# Substitutions in a nanobody against a Staphylococcus aureus methyltransferase

The target was a class I SAM-dependent methyltransferase from Staphylococcus aureus.

Target sequence: MSQIGISIRSVIIDCVTKRLIKNNKDLIVVNIGCGLDTRFQRFNKEKISWIDLDVTESIEIRKTFFKETDSYKMISKSMLDYSWIEDVKNYNFLNSKSNILFIFEGVLMYFDESVMTKLLHTIIKKFGDYNLTFAIEFCSKTIANNTKRHKSVSKLSSQPVFKYGYNDLKELHKVLPSKIKVINEYNYFDYYKKRWGFFGYCRYI

Starting nanobody, numbered sequentially along the chain: QLQLVESGGGLVQAGGSMRLSCAASRNIASMVLGWHRQAPGKQRELVAKILGDVASYADSVKGRFTISRDNTKNTVYLQMNSLKVEDTAVYYCAAHDYRGSKTYWGQGTQVTVSS

A model of the two together, with the target as the first chain:
């Protein structure tokens, strides 16, 4: 179940990334909350720059497998420590006309609405001079509420609690910065009918 | 709650080959998997590790050992070729779940390389 869901989710994000590479020269990817994924490896032959960002525990493990290059960087900071934005801006491959893709795979559903909203607003404010696209994974509000209910009833549950989800795009538009335009929404439950969840979308500014 | 069970160890002559297997009791696809060994009187040392399809090896085994995984069987393997007497050790399977900061260990399997 979860293995199949992970595969479909990865295909969707990889397809969005490939489309942006085709349509944009010198794309810069910022993979926020990268964990231990190896997605950048699938794009290492493309003319793009890739930044993996996560906390120290994750990045230190990644450094035992991968080395930074001129086009691949790792940032060991919390995504809520906004000094990572200056780190990104200081890389030599970033210039005033860069196209930037932010990937949030399996990340934003863990934050409550106010924290998630502040993070997105801050990125848009700080990168306001760039062409920005966001590929964001979300879950449904129903799923988020179920994880909260399950956790509060079972003390022994080790399942994560999803703090944010939406059922209707109108709900999402109320919390997103007004400059963000939803380009696509992919629901991988629709691919198999046995699965549930929403998958994020990308936006050009 | 993750159990790891090694198999495939035993006695082998120097220059020979051996394959170790480690079966996990649940899904390990998102974990860092590895093999460690402890020779008599020595500290446990990393032999090989794998993240997704990317492997890393200790210098002493590069070119001789290959780590691999089969996520459909929740199993990690260590193919050991051109074995040397100094490869004699108890070999342990490890799985690291970075989100919980927890490493799970198997009970170990003895590999003895005779001259």
């Amino acid at each position: 179940m979860s293995q199949i869901g992970i595969s479909i989710r990865s295909v969707i994000i990889d397809c969005v990334t490939k489309r942006l590479i085709k349509n944009n020269k010198d794309l810069i990817v910022v993979n926020i909350g990268c964990g231990l994924d190896t997605r950048f490896q699938r794009f290492n032959k493309e003319k793009i720059s890739w930044i993996d960002l996560d906390v120290t525990e994750s990045i230190e493990i990644r450094k035992t497998f991968f080395k930074e290059t001129d086009s691949y960087k790792m940032i060991s900071k919390s995504m809520l420590d906004y000094s990572w934005i200056e780190d990104v801006k200081n890389y030599n491959f970033l210039n005033s006309k860069s196209n930037i893709l932010f990937i949030f795979e399996g990340v934003l559903m863990y934050f409550d609405e106010s924290v998630m909203t502040k993070l997105l607003h801050t990125i848009i404010k700080k990168f306001g001079d760039y062409n920005l696209t966001f590929a964001i994974e979300f879950c449904s509000k129903t799923i988020a509420n179920n994880t909260k209910r399950h956790k509060s009833v079972s003390k022994l549950s080790s399942q994560p609690v999803f703090k944010y989800g939406y059922n209707d795009l109108k709900e999402l538009h109320k919390v997103l910065p007004s400059k963000i335009k939803v380009i696509n929404e992919y629901n991988y439950f629709d691919y198999y009918k046995k699965r549930w969840g929403f998958f994020g979308y990308c936006r050009y500014i | 709650q993750l159990q790891l069970v090694e198999s495939g160890g035993g006695l082998v002559q120097a220059g020979g080959s051996m394959r170790l297997s480690c079966a996990a009791s649940r899904n390990i696809a998102s974990m860092v998997l590895g093999w460690h060994r402890q020779a008599p009187g020595k500290q446990r040392e990393l032999v090989a590790k794998i993240l997704g399809d990317v492997a890393s090896y200790a210098d002493s085994v590069k070119g001789r050992f290959t780590i691999s995984r089969d996520n459909t069987k929740n199993t990690v393997y260590l193919q050991m070729n051109s074995l040397k007497v100094e490869d004699t050790a108890v070999y342990y399977c490890a799985a690291h779940d970075y989100r919980g900061s927890k490493t799970y260990w198997g009970q170990g399997t003895q590999v003895t390389v005779s001259s």

All structures and changes in binding came from computation, not measurement.

## Round 1: S30R, V54I and S101F

Carrying S30R, V54I and S101F, the binder was predicted to interact far more weakly than the starting design, which remained the incumbent. Binder V54, in CDR2, had rested against target F65 and F66, while S30 and S101 had only grazed the target. The variant could not be placed reliably, so no contacts showed which substitution was responsible.

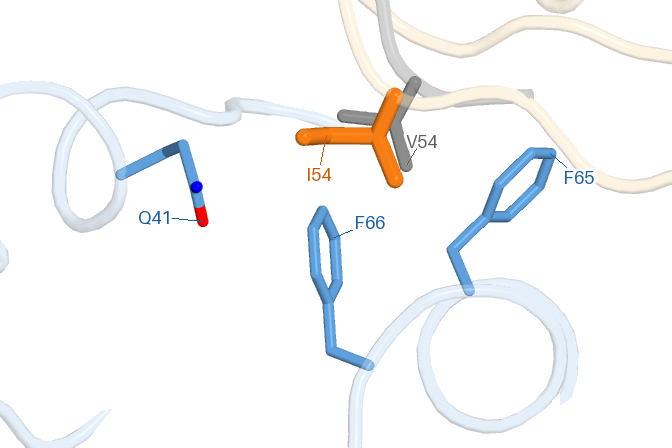
V54I beside target Q41, F65 and F66, with the old side chain gray, the new one orange and target residues blue. Dashes in these pictures mark polar contacts in a single prediction; a bond that most other predictions lack is treated as absent in the text.

## Round 2: S56K and S101N

Per the model, S56K with S101N probably enhanced recognition of the target, and this variant became the incumbent. Binder position 56 lay against target F65 both before and after, while position 101 gave up a faint contact with target E57. Lysine's longer hydrocarbon stem may have covered the aromatic ring better than serine did, although neither substitution was tested alone.

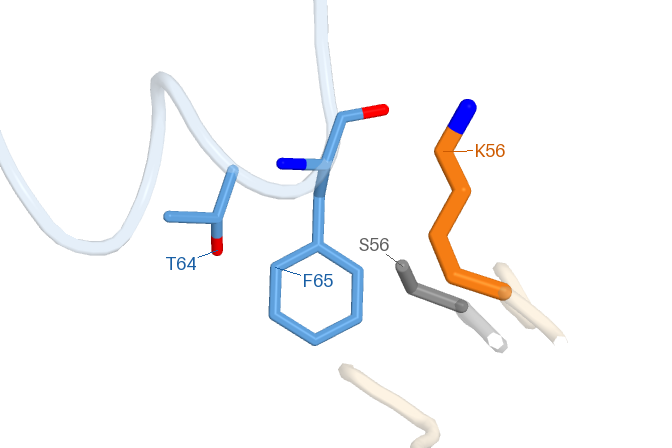
S56K with target T64 and F65.

## Round 3: S30N and N101S

The prediction for S30N with N101S was a neutral change, so the incumbent stayed. Binder N30 brushed target I6 as well as L36, and the restored S101 again grazed target E57. Such light contacts apparently mattered little, which pointed tentatively to K56 as the source of the previous gain.

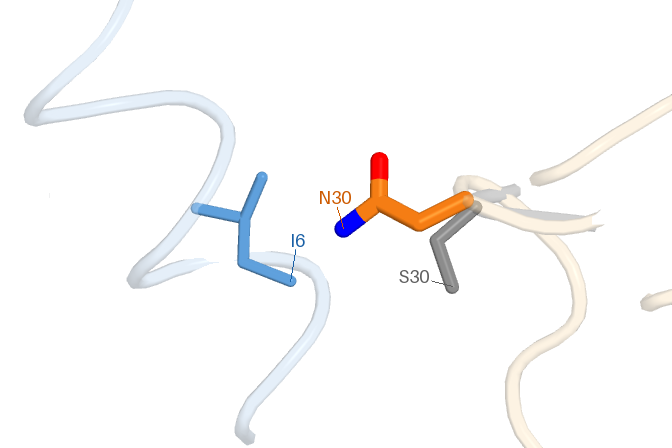
S30N with target I6.

## Round 4: S30Y and L51K

The binder was altered by S30Y and L51K. Its predicted grip was greatly loosened, and both were dropped. Binder S30 had been peripheral, but L51 had nestled among target L36, T38, F65 and F66. No dependable complex emerged for the variant, plausibly because burying a charged lysine in this largely nonpolar patch was costly.

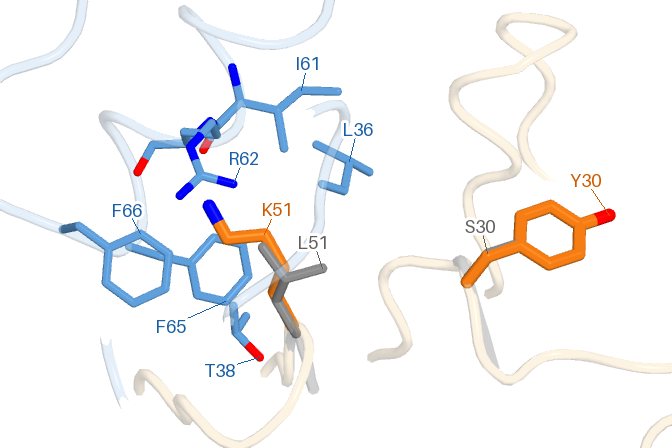
L51K and S30Y laid onto the incumbent's pose, with target L36, T38, I61, R62, F65 and F66.

## Round 5: G52D, K56V and Y98T

As modelled, the variant with G52D, K56V and Y98T may well have bound as tightly as the incumbent, which was retained. Binder D52 packed against and hydrogen-bonded to target T38, which glycine had scarcely reached, and V56 kept the contact with target F65. In CDR3, Y98 had spanned target G35, L36, E57, S58 and I61, whereas the smaller threonine reached only L36. A gain in one loop may have offset a loss in the other.

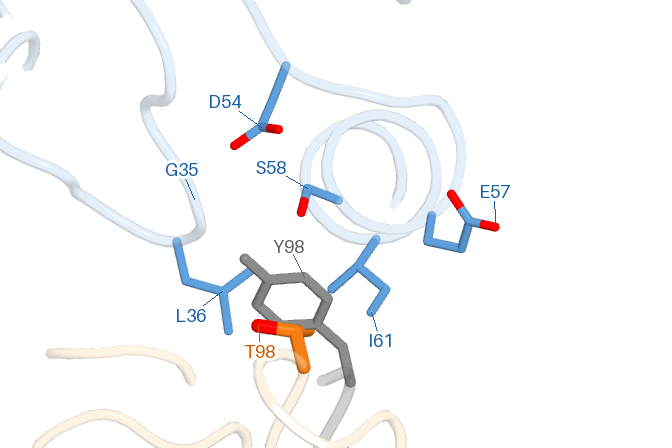
Y98T with target G35, L36, D54, E57, S58 and I61.

## Round 6: V32L, I50F and K56I

With V32L, I50F and K56I, the computed interaction was far weaker, and the incumbent stood. Binder V32 and K56 had both leaned on target F65, with I50 just within its reach. Reshaping these side chains around one ring may have crowded it, but the variant gave no trustworthy structure in which to check.

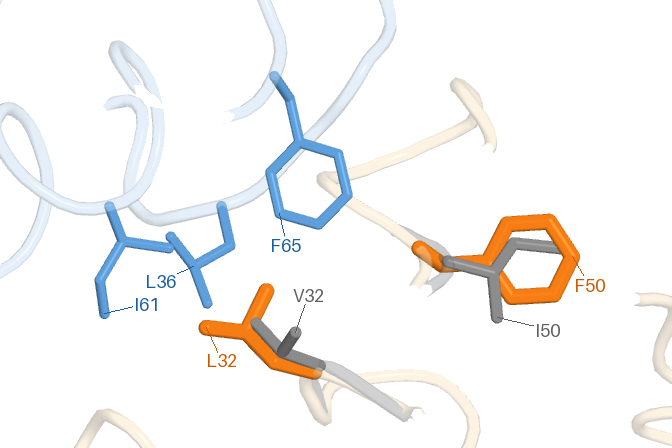
V32L and I50F superimposed on the incumbent's pose, with target L36, I61 and F65.

## Round 7: S30T and V54L

According to the model, S30T with V54L probably impaired recognition severely, and neither was kept. Binder T30 skimmed target L36 as serine had. The incumbent's V54 lay against target Q41 and F66, whereas leucine met F65 and F66. This modest rearrangement did not explain so large a loss.

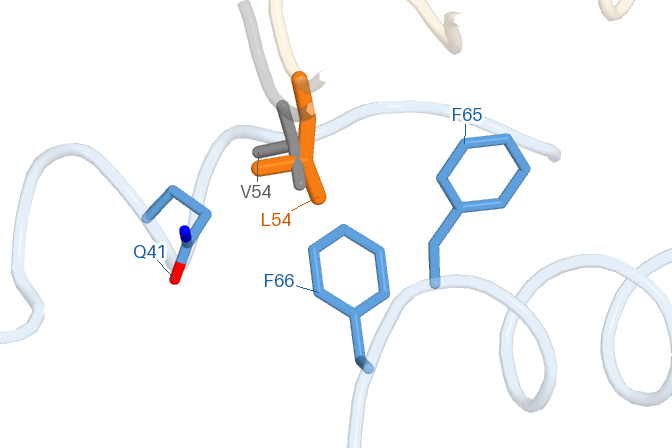
V54L with target Q41, F65 and F66.

## Round 8: I50L and K56W

The computed result for I50L with K56W was a setback, leaving the incumbent in place. Binder position 50 still grazed target F65, and tryptophan packed against that ring as lysine had. Binder V32 even gained contact with target I61, and binder V54 with target T38. The contacts did not account for the decline, a reminder that touching more surface need not improve a design.

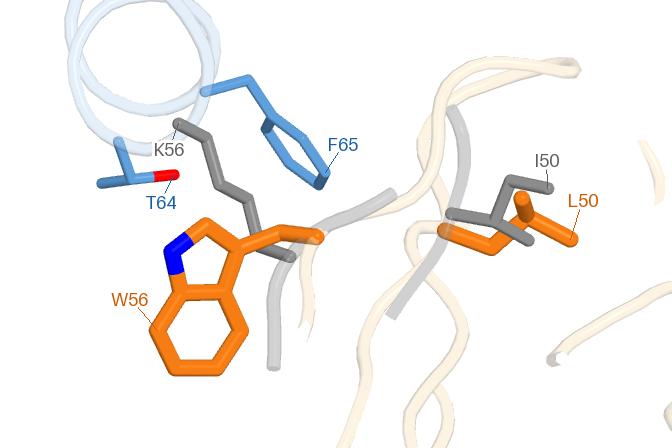
K56W and I50L with target T64 and F65.

## Round 9: S30M and L51H

The binder received S30M and L51H. Its modelled hold became much looser, and the variant, which lacked a reliable binding position, was set aside. As in round 4, a marginal serine changed together with the leucine lodged among target L36, T38, F65 and F66. Histidine's flat, polar ring was probably a poor replacement there.

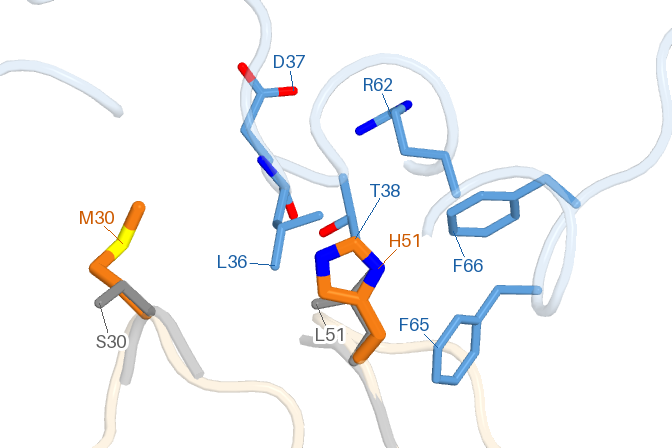
L51H and S30M overlaid on the incumbent's pose, with target L36, D37, T38, R62, F65 and F66.

## Round 10: S30N, H96F and Y98F

By prediction, the variant with S30N, H96F and Y98F may well have bound more tightly than the incumbent, which it replaced. Binder N30 settled against target L36 and D37, where serine had only brushed L36. Binder F96 packed against target L36 and I61, where histidine had hardly reached I61. Binder F98 kept tyrosine's contacts except that with target I61.

Elsewhere, binder R99 gained hydrogen bonds to the backbone of target G33 and E105, and the backbone of binder D53 bonded to target Q41. Binder K49 lost its hydrogen bond to target T64. Phenylalanine at 96 plausibly suited its aliphatic neighbors, but the credit belonged to the combination.

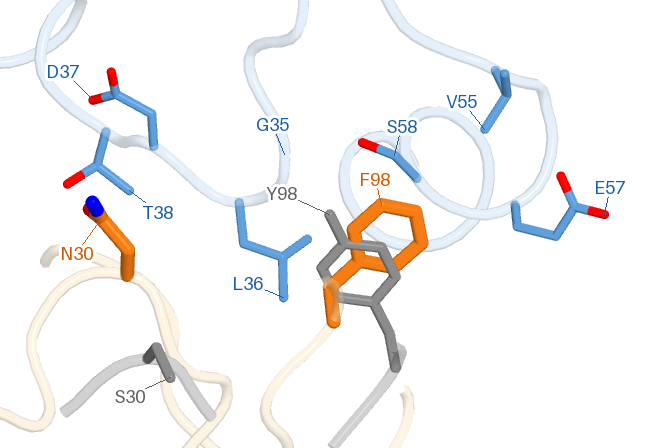
Y98F and S30N with target G35, L36, D37, T38, V55, E57 and S58.

## Round 11: D53A and V54I

Bearing D53A and V54I, the binder formed a far weaker predicted interaction, and the incumbent remained. Alanine preserved the backbone hydrogen bond to target Q41 but could not make aspartate's side-chain bond. Isoleucine met target F65 and F66 as valine had.

Binder N30 also lost its packing and R99 its bond to target G33. A new contact between binder N27 and target Q3, and the restored bond from K49 to target T64, evidently did not compensate. Either the missing carboxylate or the added bulk could have unsettled the fit.

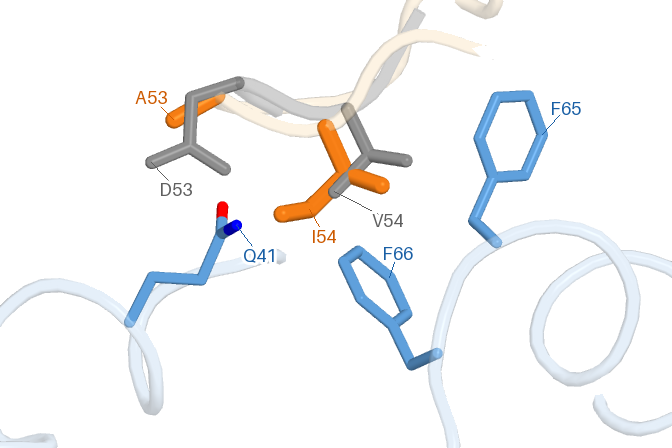
V54I and D53A with target Q41, F65 and F66.

## Round 12: N30Y, V54Y and K56Y

In the model, N30Y, V54Y and K56Y probably impaired recognition, and none was carried forward. Binder Y30 lost asparagine's contacts, while Y56 stayed on target F65. Binder Y54 left that ring to lie against target T38, Q41 and F66, hydrogen-bonding to the Q41 backbone.

The binder shifted, regaining the bond from K49 to target T64 but losing the links from the D53 backbone to target Q41, F96 to target L36 and R99 to target G33. Binder R99 also approached target R9, so repulsion between positive charges may have added to the cost.

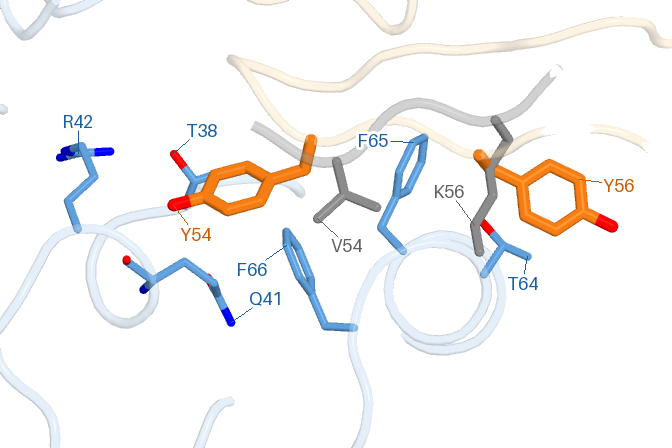
V54Y and K56Y with target T38, Q41, R42, T64, F65 and F66.

## Round 13: L51N and G52Y

For L51N with G52Y, the prediction was a large setback, and the incumbent held. No credible complex was obtained. Asparagine presumably supplied too little nonpolar surface for leucine's site, while tyrosine may not have fitted where binder G52 had skirted target T38 and Q41.

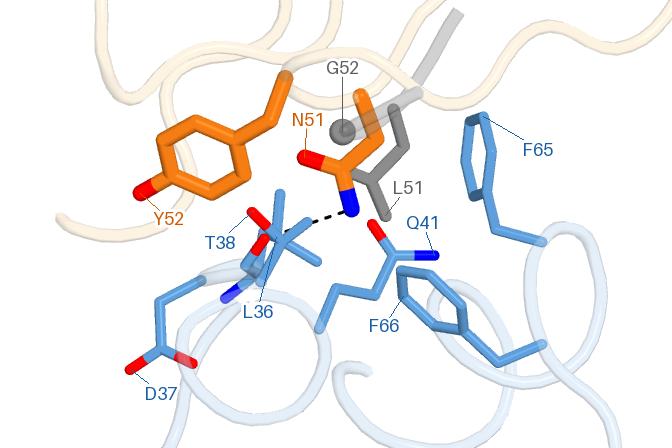
L51N and G52Y with target L36, D37, T38, Q41, F65 and F66.

## Round 14: I50W, L51Y and R99Y

The binder was changed by I50W, L51Y and R99Y. Its expected grip slackened sharply, and the variant was discarded. Its placement was too uncertain to assign contacts. Large rings at binder positions 50 and 51 may have crowded target F65, and tyrosine was unlikely to reproduce arginine's hydrogen bonds to the backbone of target G33, E105 and G106.

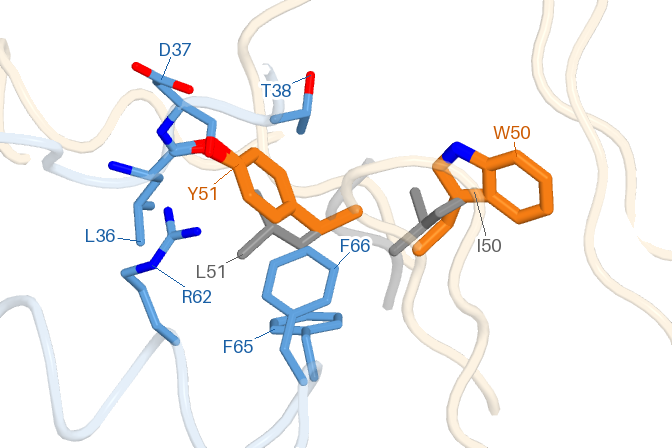
L51Y and I50W with target L36, D37, T38, R62, F65 and F66.

## Round 15: R26F and V32F

As computed, the variant with R26F and V32F may well have bound far less tightly than the incumbent, and it was not adopted. Binder position 26 made no lasting target contact in either form. Binder F32 reached target I61 in addition to F65, but the binder moved, losing the N30 packing and the D53 backbone bond while recovering the bond from K49 to target T64. The larger ring may have levered the surfaces out of register.

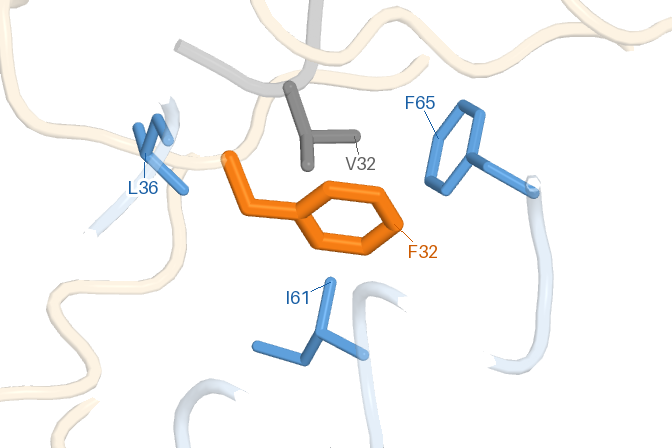
V32F with target L36, I61 and F65.

## What the target wants from a binder

The best design came from round 10 and carried S30N, S56K, H96F, Y98F and S101N. It was predicted to bind far better than the start, with moderate confidence in its interface.

Its sequence was: QLQLVESGGGLVQAGGSMRLSCAASRNIANMVLGWHRQAPGKQRELVAKILGDVAKYADSVKGRFTISRDNTKNTVYLQMNSLKVEDTAVYYCAAFDFRGNKTYWGQGTQVTVSS

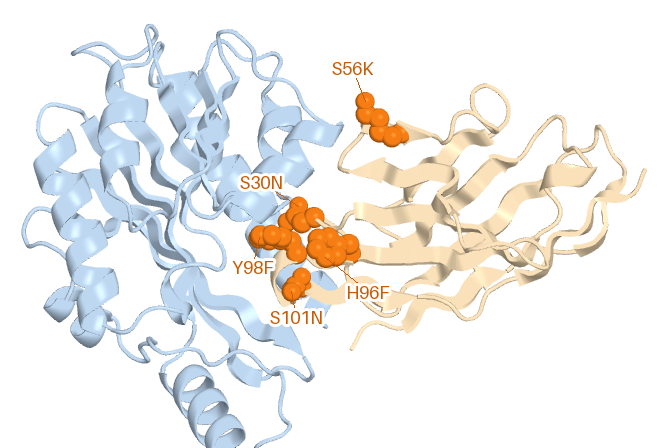
The final complex, with the target pale blue, the binder pale orange and side chains that differ from the start as orange spheres.

The predictions favored close nonpolar packing over target L36, I61, F65 and F66. The binder supplied it with leucine at 51, compact valines at 32 and 54, and phenylalanines at 96 and 98, while K49 and K56 lay against target F65. Around this core they favored polar binder residues: N30 against target L36 and D37, D53 hydrogen-bonded to target Q41, and R99 reaching the backbone of target G33, E105 and G106.

The predictions disfavored every variant with a charged, polar or aromatic replacement for binder L51, a larger side chain at 32 or 54, or a replacement for I50, D53 or R99. Each came with other substitutions, so these are changes to avoid by inference, with their individual costs unknown.